Reading a predicted interface on a Knr4/Smi1-like domain

Which part of the target does the binder cover? It covers a polar, largely charged surface where a helix lies near two loops, with arginines, an acidic residue and an exposed tyrosine close together. The target is a Knr4/Smi1-like domain-containing protein from Niastella, and the sequence shown may be one domain of it. The binder is a small protein of 89 residues. Every structure and every outcome below is computed; nothing has been tested at the bench.

Target sequence: MNFLNESYLKFQFIYPPEYIRIVELGLVNIQPWEILVDDRVKLRYEGLKSRYPERKLIPFAQRRDCDDVACWDLNNEGKLIIIHDYASVGYELVKEYNTFWDWFRDAIDDMVNFINDDIE

Starting binder sequence: GIEYESRGNEISVTAPLPPANKNIRVNVVITIDEDGNVTARASSSISDATVEVEPLDDELRVRVYVKLDGEVAAKRFRVRLEDREVEEL

Predicted complex (target, then binder):
Amino acid sequence: MNFLNESYLKFQFIYPPEYIRIVELGLVNIQPWEILVDDRVKLRYEGLKSRYPERKLIPFAQRRDCDDVACWDLNNEGKLIIIHDYASVGYELVKEYNTFWDWFRDAIDDMVNFINDDIE
Amino acid sequence: GIEYESRGNEISVTAPLPPANKNIRVNVVITIDEDGNVTARASSSISDATVEVEPLDDELRVRVYVKLDGEVAAKRFRVRLEDREVEEL
């Protein structure tokens, strides 16, 4: 699995150790959230740059059931935010998280609720 | 709604974009070559259109959109690789 690196980005970005740990543990497909690596993270990165040129975002996960993307906001000290991609500029911010683990707990809750709805 | 046709290595998709009262239609052509490489192009009734294709194991996830005065009109659909079936997402 390949992350966005300095050669591709043209600037240095250091992934948080909490994120690296869940990827190394294989916690990468917790539907509806899925971790973005390889060509998929490049596709989303370039798309977000094009659609929101005033932002500087590093996407790291996306939902499969809607256009929400979890990102680090490099214009705000790497704050973890959720962007509703393809929203009109100015309407894309969904939520902010104080810690990676706060987001990850919500992602797990989403996974539990997603499976419960699908069992029906 | 979404209309589509598959011929040879091409899949053509025509769809309206929201909001319905703007009468925006898009046409997306997706090409899958013999090596499995995917390319796509899009056009719309009002302006330039952009298409993004995300290949997954058993489907293509496709997003097409236009920008008009800073607003975005977009549609998502999938193309199932097994039978070329198109479904709005």
């Amino acid at each position: 699995m390949n992350f966005l690196n300095e050669s591709y980005l043209k600037f240095q970005f250091i992934y948080p150790p909490e994120y690296i740990r869940i990827v190394e543990l294989g916690l990468v497909n917790i539907q509806p959230w899925e971790i973005l690596v390889d060509d998929r993270v490049k596709l989303r990165y370039e798309g977000l740059k094009s659609r929101y040129p005033e932002r500087k975002l590093i996407p790291f996960a996306q939902r499969r059931d809607c256009d929400d993307v979890a990102c680090w906001d490099l214009n705000n000290e790497g704050k973890l935010i959720i962007i509703h991609d393809y929203a009109s500029v100015g309407y894309e911010l969904v939520k902010e998280y104080n810690t990676f683990w706060d987001w990850f707990r919500d992602a797990i809750d989403d996974m539990v609720n997603f499976i419960n709805d699908d069992i029906e | 709604g979404i209309e589509y046709e598959s011929r040879g290595n091409e899949i053509s998709v025509t769809a309206p974009l929201p909001p319905a009262n703007k009468n925006i239609r898009v046409n997306v052509v997706i090409t899958i070559d013999e090596d499995g490489n995917v390319t796509a192009r899009a056009s719309s009734s009002i302006s330039d259109a952009t298409v993004e294709v995300e290949p997954l194991d058993d489907e293509l996830r496709v997003r097409v959109y236009v920008k008009l005065d800073g607003e975005v009109a977009a549609k998502r659909f999938r193309v199932r690789l097994e039978d070329r079936e198109v479904e709005e997402l």

How does the starting binder sit there? It uses three neighboring strands. On strand 5, binder E52 and E54 form salt bridges with target R51 and R40. On strand 6, binder R63 pairs with target D67, Y65 lies against target R51 and Y86, and K67 reaches the helix end near target S50. On strand 7, binder V72 and A74 rest against target Y86, and R76 pairs with target D67. This is the first working design, and each step changes one residue of whichever design is then the working one.

What does K to Q at position 67, on strand 6, do? The mutation outperforms the starting binder in silico by a wide margin, and Q67 is carried forward. The lysine side chain hydrogen-bonds to the backbone of target S50; the glutamine side chain does so to the backbone of target R51 instead. Nearby, binder G70 gains a backbone-to-backbone hydrogen bond with target V89, and V72 now touches target A87. A likely reason is that a neutral amide suits a spot beside an arginine better than a second positive charge.

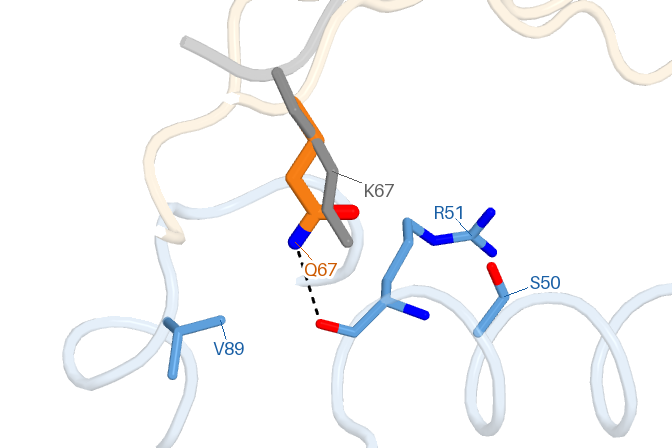
K67Q in close-up, with the old side chain in gray, the new one in orange and target residues S50, R51 and V89 in blue. Only one of the repeated predictions is pictured each time, with dashes for its possible hydrogen bonds; the text goes by what most predictions agree on, which may be fewer bonds.

And R to H at position 63, also on strand 6? This design is predicted to bind more tightly than the working design, so H63 is kept. The arginine has a salt bridge with target D67 and contact with target Y86, but it also sits near target R44, a like charge. The histidine hydrogen-bonds to both D67 and Y86 and rests against both. The gain may come from a smaller, polar aromatic side chain that serves both neighbors with less positive charge near R44.

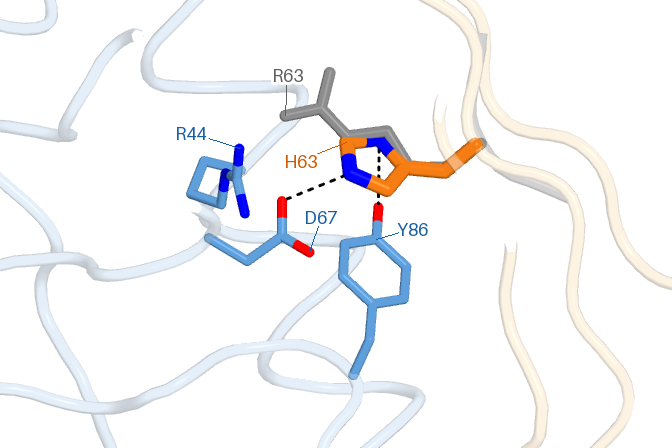
R63H in close-up, with target residues R44, D67 and Y86.

How does E to M at position 54, on strand 5, fare? It is expected to reduce affinity, and E54 stays. The glutamate lies against target R40 and L43, with a salt bridge to R40 and a hydrogen bond to Q62. The methionine still touches all three residues but has neither polar link. Losing the negative charge opposite R40 is the probable cost, one that greasy contact does not repay.

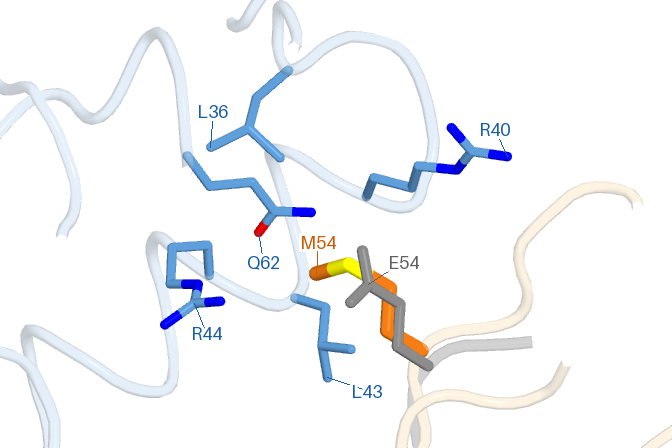
E54M in close-up, with target residues L36, R40, L43, R44 and Q62.

What of V to I at position 72, on strand 7? The mutation is predicted to enhance affinity, and I72 joins the working design. Valine already touches target Y86, A87 and S88, and its backbone hydrogen-bonds to S88. Isoleucine keeps all of this and adds contact with target R51. The extra carbon probably fills space that valine leaves open.

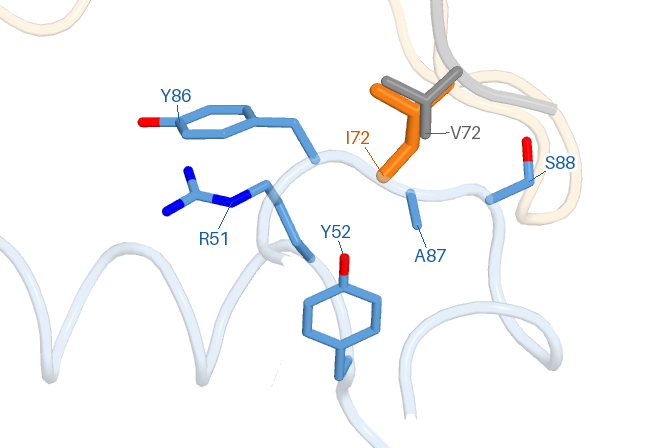
V72I in close-up, with target residues R51, Y52, Y86, A87 and S88.

Does R to E at position 61, on strand 6, help? It underperforms the working design in silico by a large margin, and R61 remains. The arginine sits near target R40 and R64, both of the same charge, so a glutamate might look like the better partner. Yet the model of the variant settles on no trustworthy arrangement, leaving no new contacts to read, and the old ones do not explain the drop.

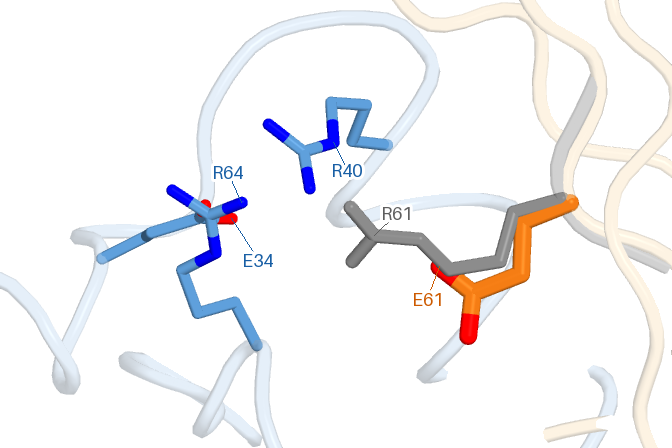
R61E in close-up, with the variant laid onto the earlier design's pose and target residues E34, R40 and R64.

What does T to R at position 50, on strand 5, change? Predicted affinity is essentially level with that of the working design, so T50 is retained. The threonine has no lasting contact with the target, whereas the arginine hydrogen-bonds to target S50. Meanwhile binder H63 loses its hydrogen bond to target Y86. The gain and the loss may roughly cancel.

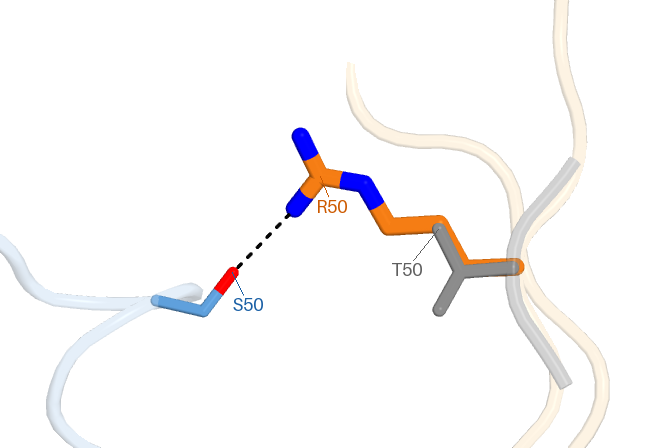
T50R in close-up, with target residue S50.

Can E to I at position 54 work on strand 5? It is predicted to bind far more weakly than the working design, and E54 stays. The glutamate's salt bridge to target R40 and hydrogen bond to target Q62 are links that isoleucine cannot make. The prediction offers no reliable placement for the variant, so the missing charge is only a plausible cause.

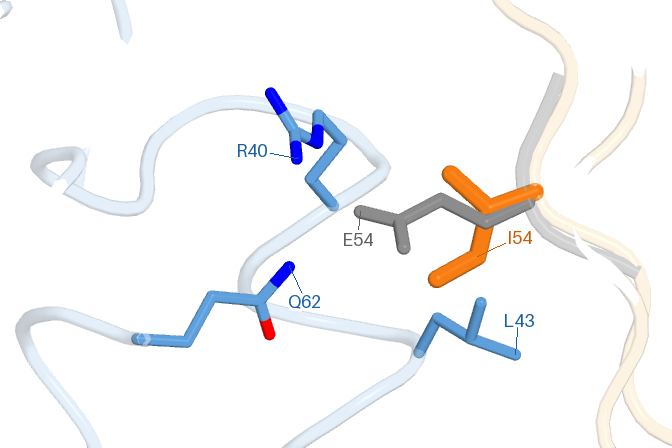
E54I in close-up, with the variant laid onto the earlier design's pose and target residues R40, L43 and Q62.

What about Q to E at position 67, on strand 6? This mutation is expected to reduce affinity, so Q67 is kept. The glutamine's hydrogen bond to the backbone of target R51 disappears, and the glutamate finds no stable contact of its own. Binder G70 also loses its backbone link to target V89, and H63 no longer rests against target D67. The neutral amide seems to matter here: neither the earlier lysine nor this acid scores as well in prediction.

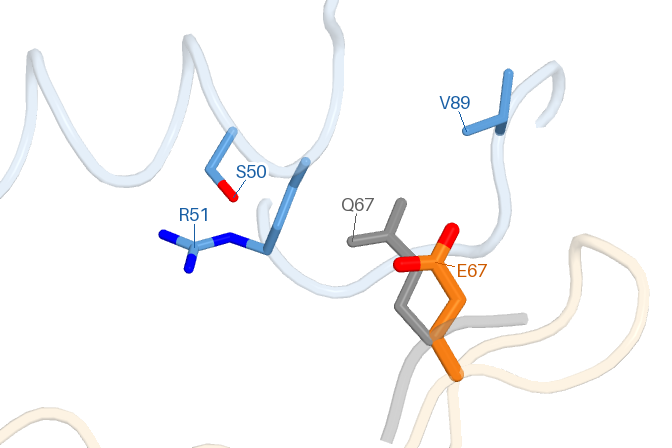
Q67E in close-up, with target residues S50, R51 and V89.

How does E to R at position 54 turn out? The variant falls far below the working design in predicted affinity, and E54 remains. In place of a negative charge paired with target R40, the mutation puts a positive one. Repulsion between the two arginines is a reasonable suspicion, though the modelled complex is too uncertain to show it.

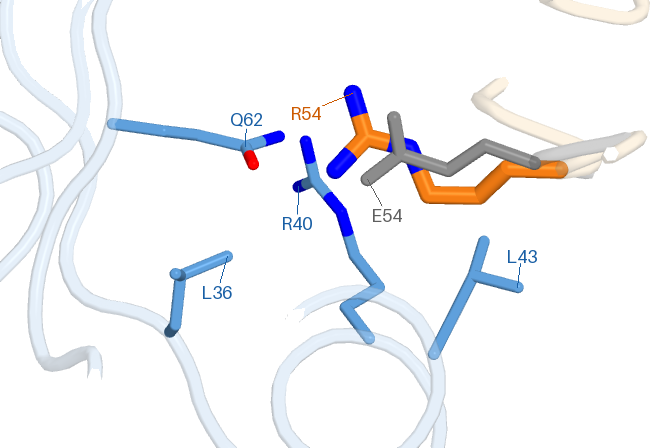
E54R in close-up, with the variant laid onto the earlier design's pose and target residues L36, R40, L43 and Q62.

What follows from Y to E at position 65, on strand 6? Predicted binding is much weaker, and Y65 stays in the working design. The tyrosine hydrogen-bonds to target R51 and lies against both R51 and Y86. A glutamate could in principle attract R51, but it has no aromatic ring to cover these neighbors, which may be why it fails. No dependable pose emerges to check this.

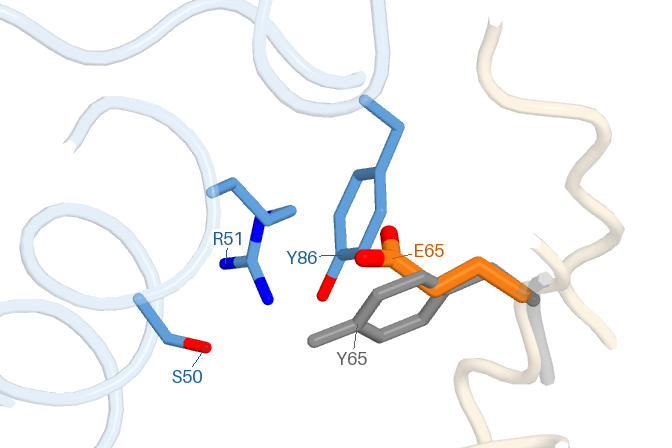
Y65E in close-up, with the variant laid onto the earlier design's pose and target residues S50, R51 and Y86.

And Y to S at the same position 65? It, too, is expected to reduce affinity greatly, leaving Y65 in place. The serine still touches target Y86 but loses R51. Binder H63 gives up its hydrogen bond to Y86, and Q67 its bond to the backbone of R51. Binder E52 gains contact with target L43 and a salt bridge with R44, evidently too little to compensate. The small side chain probably leaves the tyrosine's space unfilled.

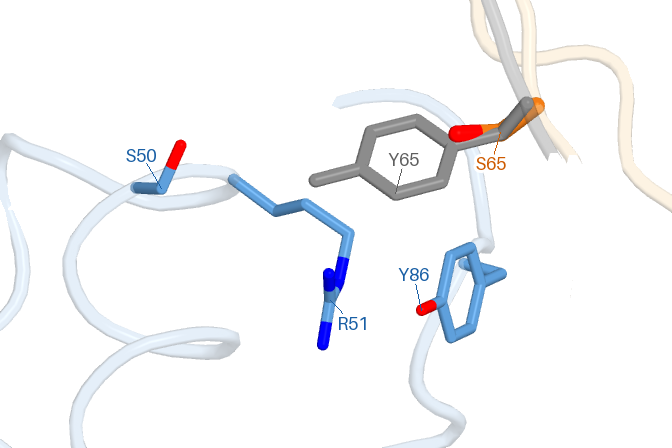
Y65S in close-up, with target residues S50, R51 and Y86.

What does K do in place of E at position 52, on strand 5? The mutation underperforms in silico by a large margin, so E52 is kept. The glutamate has a salt bridge with target R51 and a hydrogen bond to target Y86. A lysine brings a positive charge towards R51, which likely repels it. The variant has no confidently predicted contacts to examine.

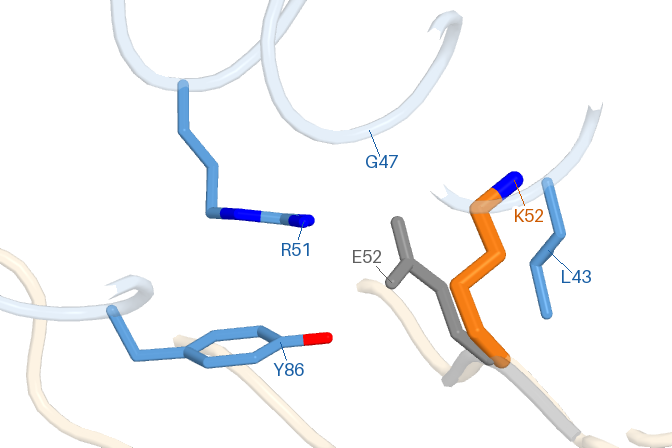
E52K in close-up, with the variant laid onto the earlier design's pose and target residues L43, G47, R51 and Y86.

How does H to I at position 63 compare, on strand 6? It is predicted to bind far more weakly, and H63 stays. The isoleucine keeps contact with target Y86 but loses the histidine's hydrogen bonds to D67 and Y86. Elsewhere, binder E54 lets go of target L43 and Q62, and A74 of Y86, while E52 touches L43 and R76 rests against D67. A side chain that cannot hydrogen-bond seems a poor match for the acidic D67.

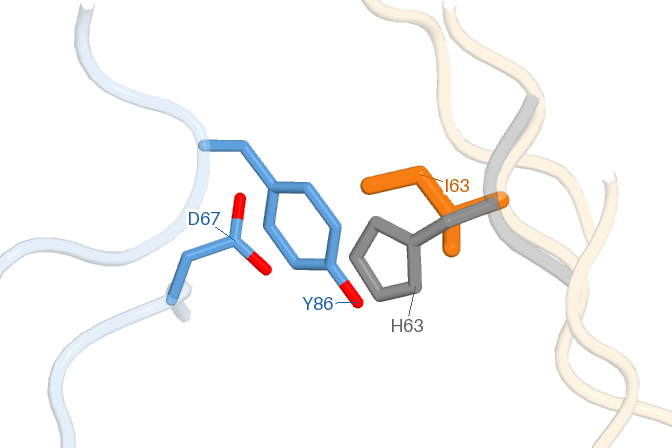
H63I in close-up, with target residues D67 and Y86.

What happens with G to L at position 70, in the loop before strand 7? Predicted affinity drops sharply, and G70 remains. The glycine's backbone bonds to the backbone of target V89; the leucine's backbone bonds to S88 instead. Binder Q67 loses its link to the backbone of R51, and I72 its contact with A87 and S88. The added bulk probably disturbs a close approach between the two chains.

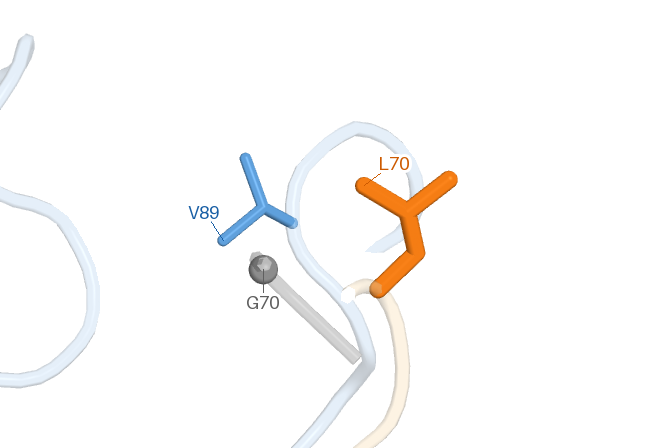
G70L in close-up, with target residue V89.

Is E to I at position 71, on strand 7, any different? Prediction puts it about even with the working design, and E71 is retained. Both side chains only graze target S88. With so little contact either way, this position probably has little say in binding.

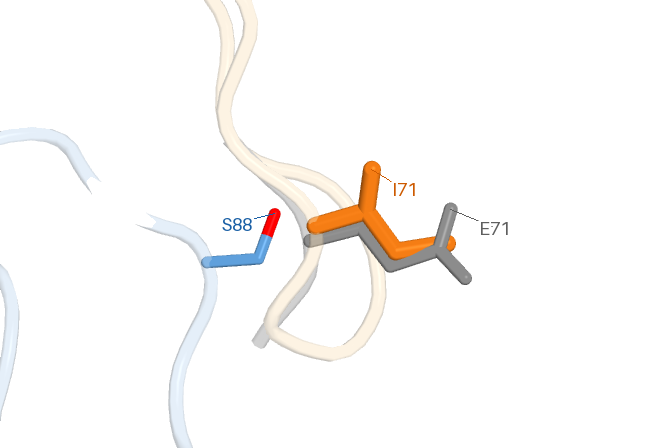
E71I in close-up, with target residue S88.

Where does E to W at position 52 lead? The variant is predicted to bind much more weakly than the working design, so E52 stays. The binder is also modelled in a different place: W52 lies against target F11, K56 and L74 and hydrogen-bonds to N75. The salt bridge with R51 and the hydrogen bond to Y86 are gone. A bulky, uncharged ring cannot replace the acid's pairing with R51, which may be why the original placement is lost.

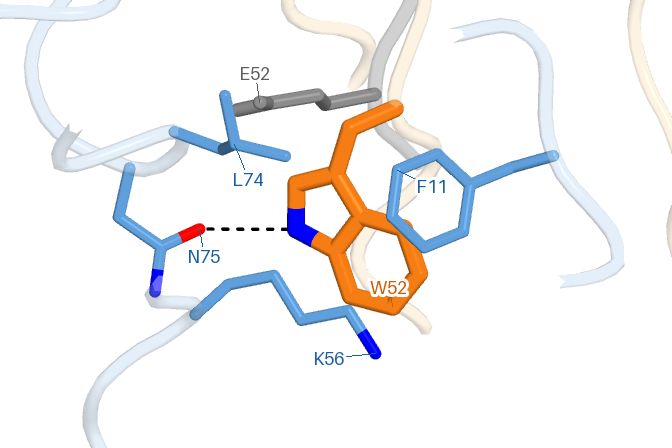
E52W in close-up, with the old binder laid onto the new pose and target residues F11, K56, L74 and N75.

Does Y suit position 54 better than E? It is expected to reduce affinity strongly, and E54 is kept. Tyrosine is polar and could form hydrogen bonds, but it lacks the negative charge that pairs with target R40. That absence is the likeliest fault, although the variant's pose is too doubtful to confirm it.

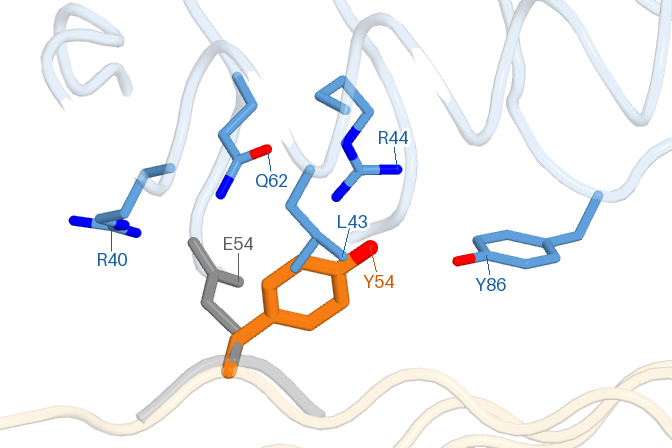
E54Y in close-up, with the variant laid onto the earlier design's pose and target residues R40, L43, R44, Q62 and Y86.

And I to W at position 72, on strand 7? This mutation falls far short of the working design in silico, leaving I72 in place. The tryptophan still touches target R51 and Y86 but loses A87, S88 and the backbone hydrogen bond to S88. Binder H63 and Q67 also lose contacts, with D67 and Y86 and with the backbone of R51. The ring is probably too large for a space that isoleucine fits.

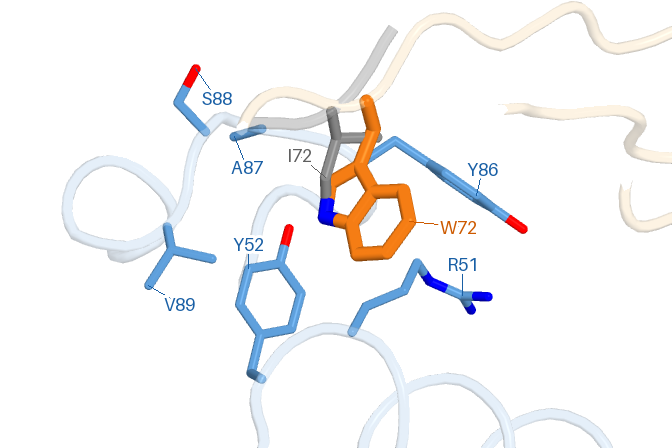
I72W in close-up, with target residues R51, Y52, Y86, A87, S88 and V89.

Which design stands at the end? The best is the one carrying K67Q, R63H and V72I together, and it is predicted to bind far more tightly than the starting binder.

Final binder sequence: GIEYESRGNEISVTAPLPPANKNIRVNVVITIDEDGNVTARASSSISDATVEVEPLDDELRVHVYVQLDGEIAAKRFRVRLEDREVEEL

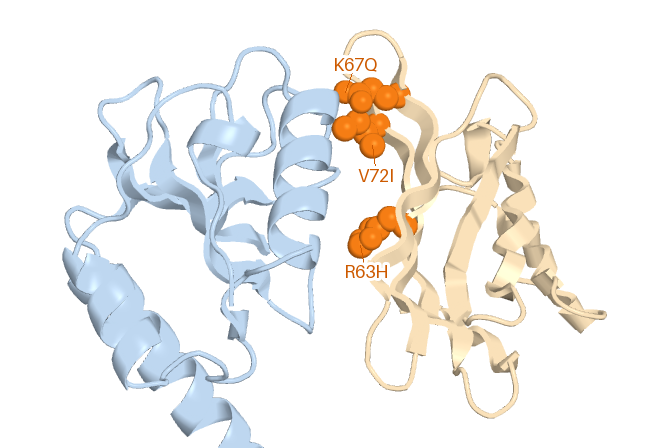
The whole final complex, with the target in pale blue, the binder in pale orange and the side chains that differ from the start as orange spheres.

So what does this target want from a binder? The predictions favor acids at binder positions 52 and 54, facing target R51 and R40; no replacement tried at either held up, whether greasy, aromatic or positive. They favor a tyrosine at 65, against target R51 and Y86, and a histidine at 63, which can hydrogen-bond to D67 and Y86 while resting on them. At 67 a neutral glutamine is preferred to either charge. At 72 a mid-sized greasy side chain does best, isoleucine over valine, with tryptophan apparently too big. Glycine is favored at 70, where leucine, the one alternative tried, costs a great deal. Arginine at 61 should stay for now, though only glutamate was tried and its failure is unexplained. Positions 50 and 71 look tolerant, with one substitution tested at each. Above all, avoid giving up the negative charges facing the target's arginines, and avoid bulk where the chains run close together.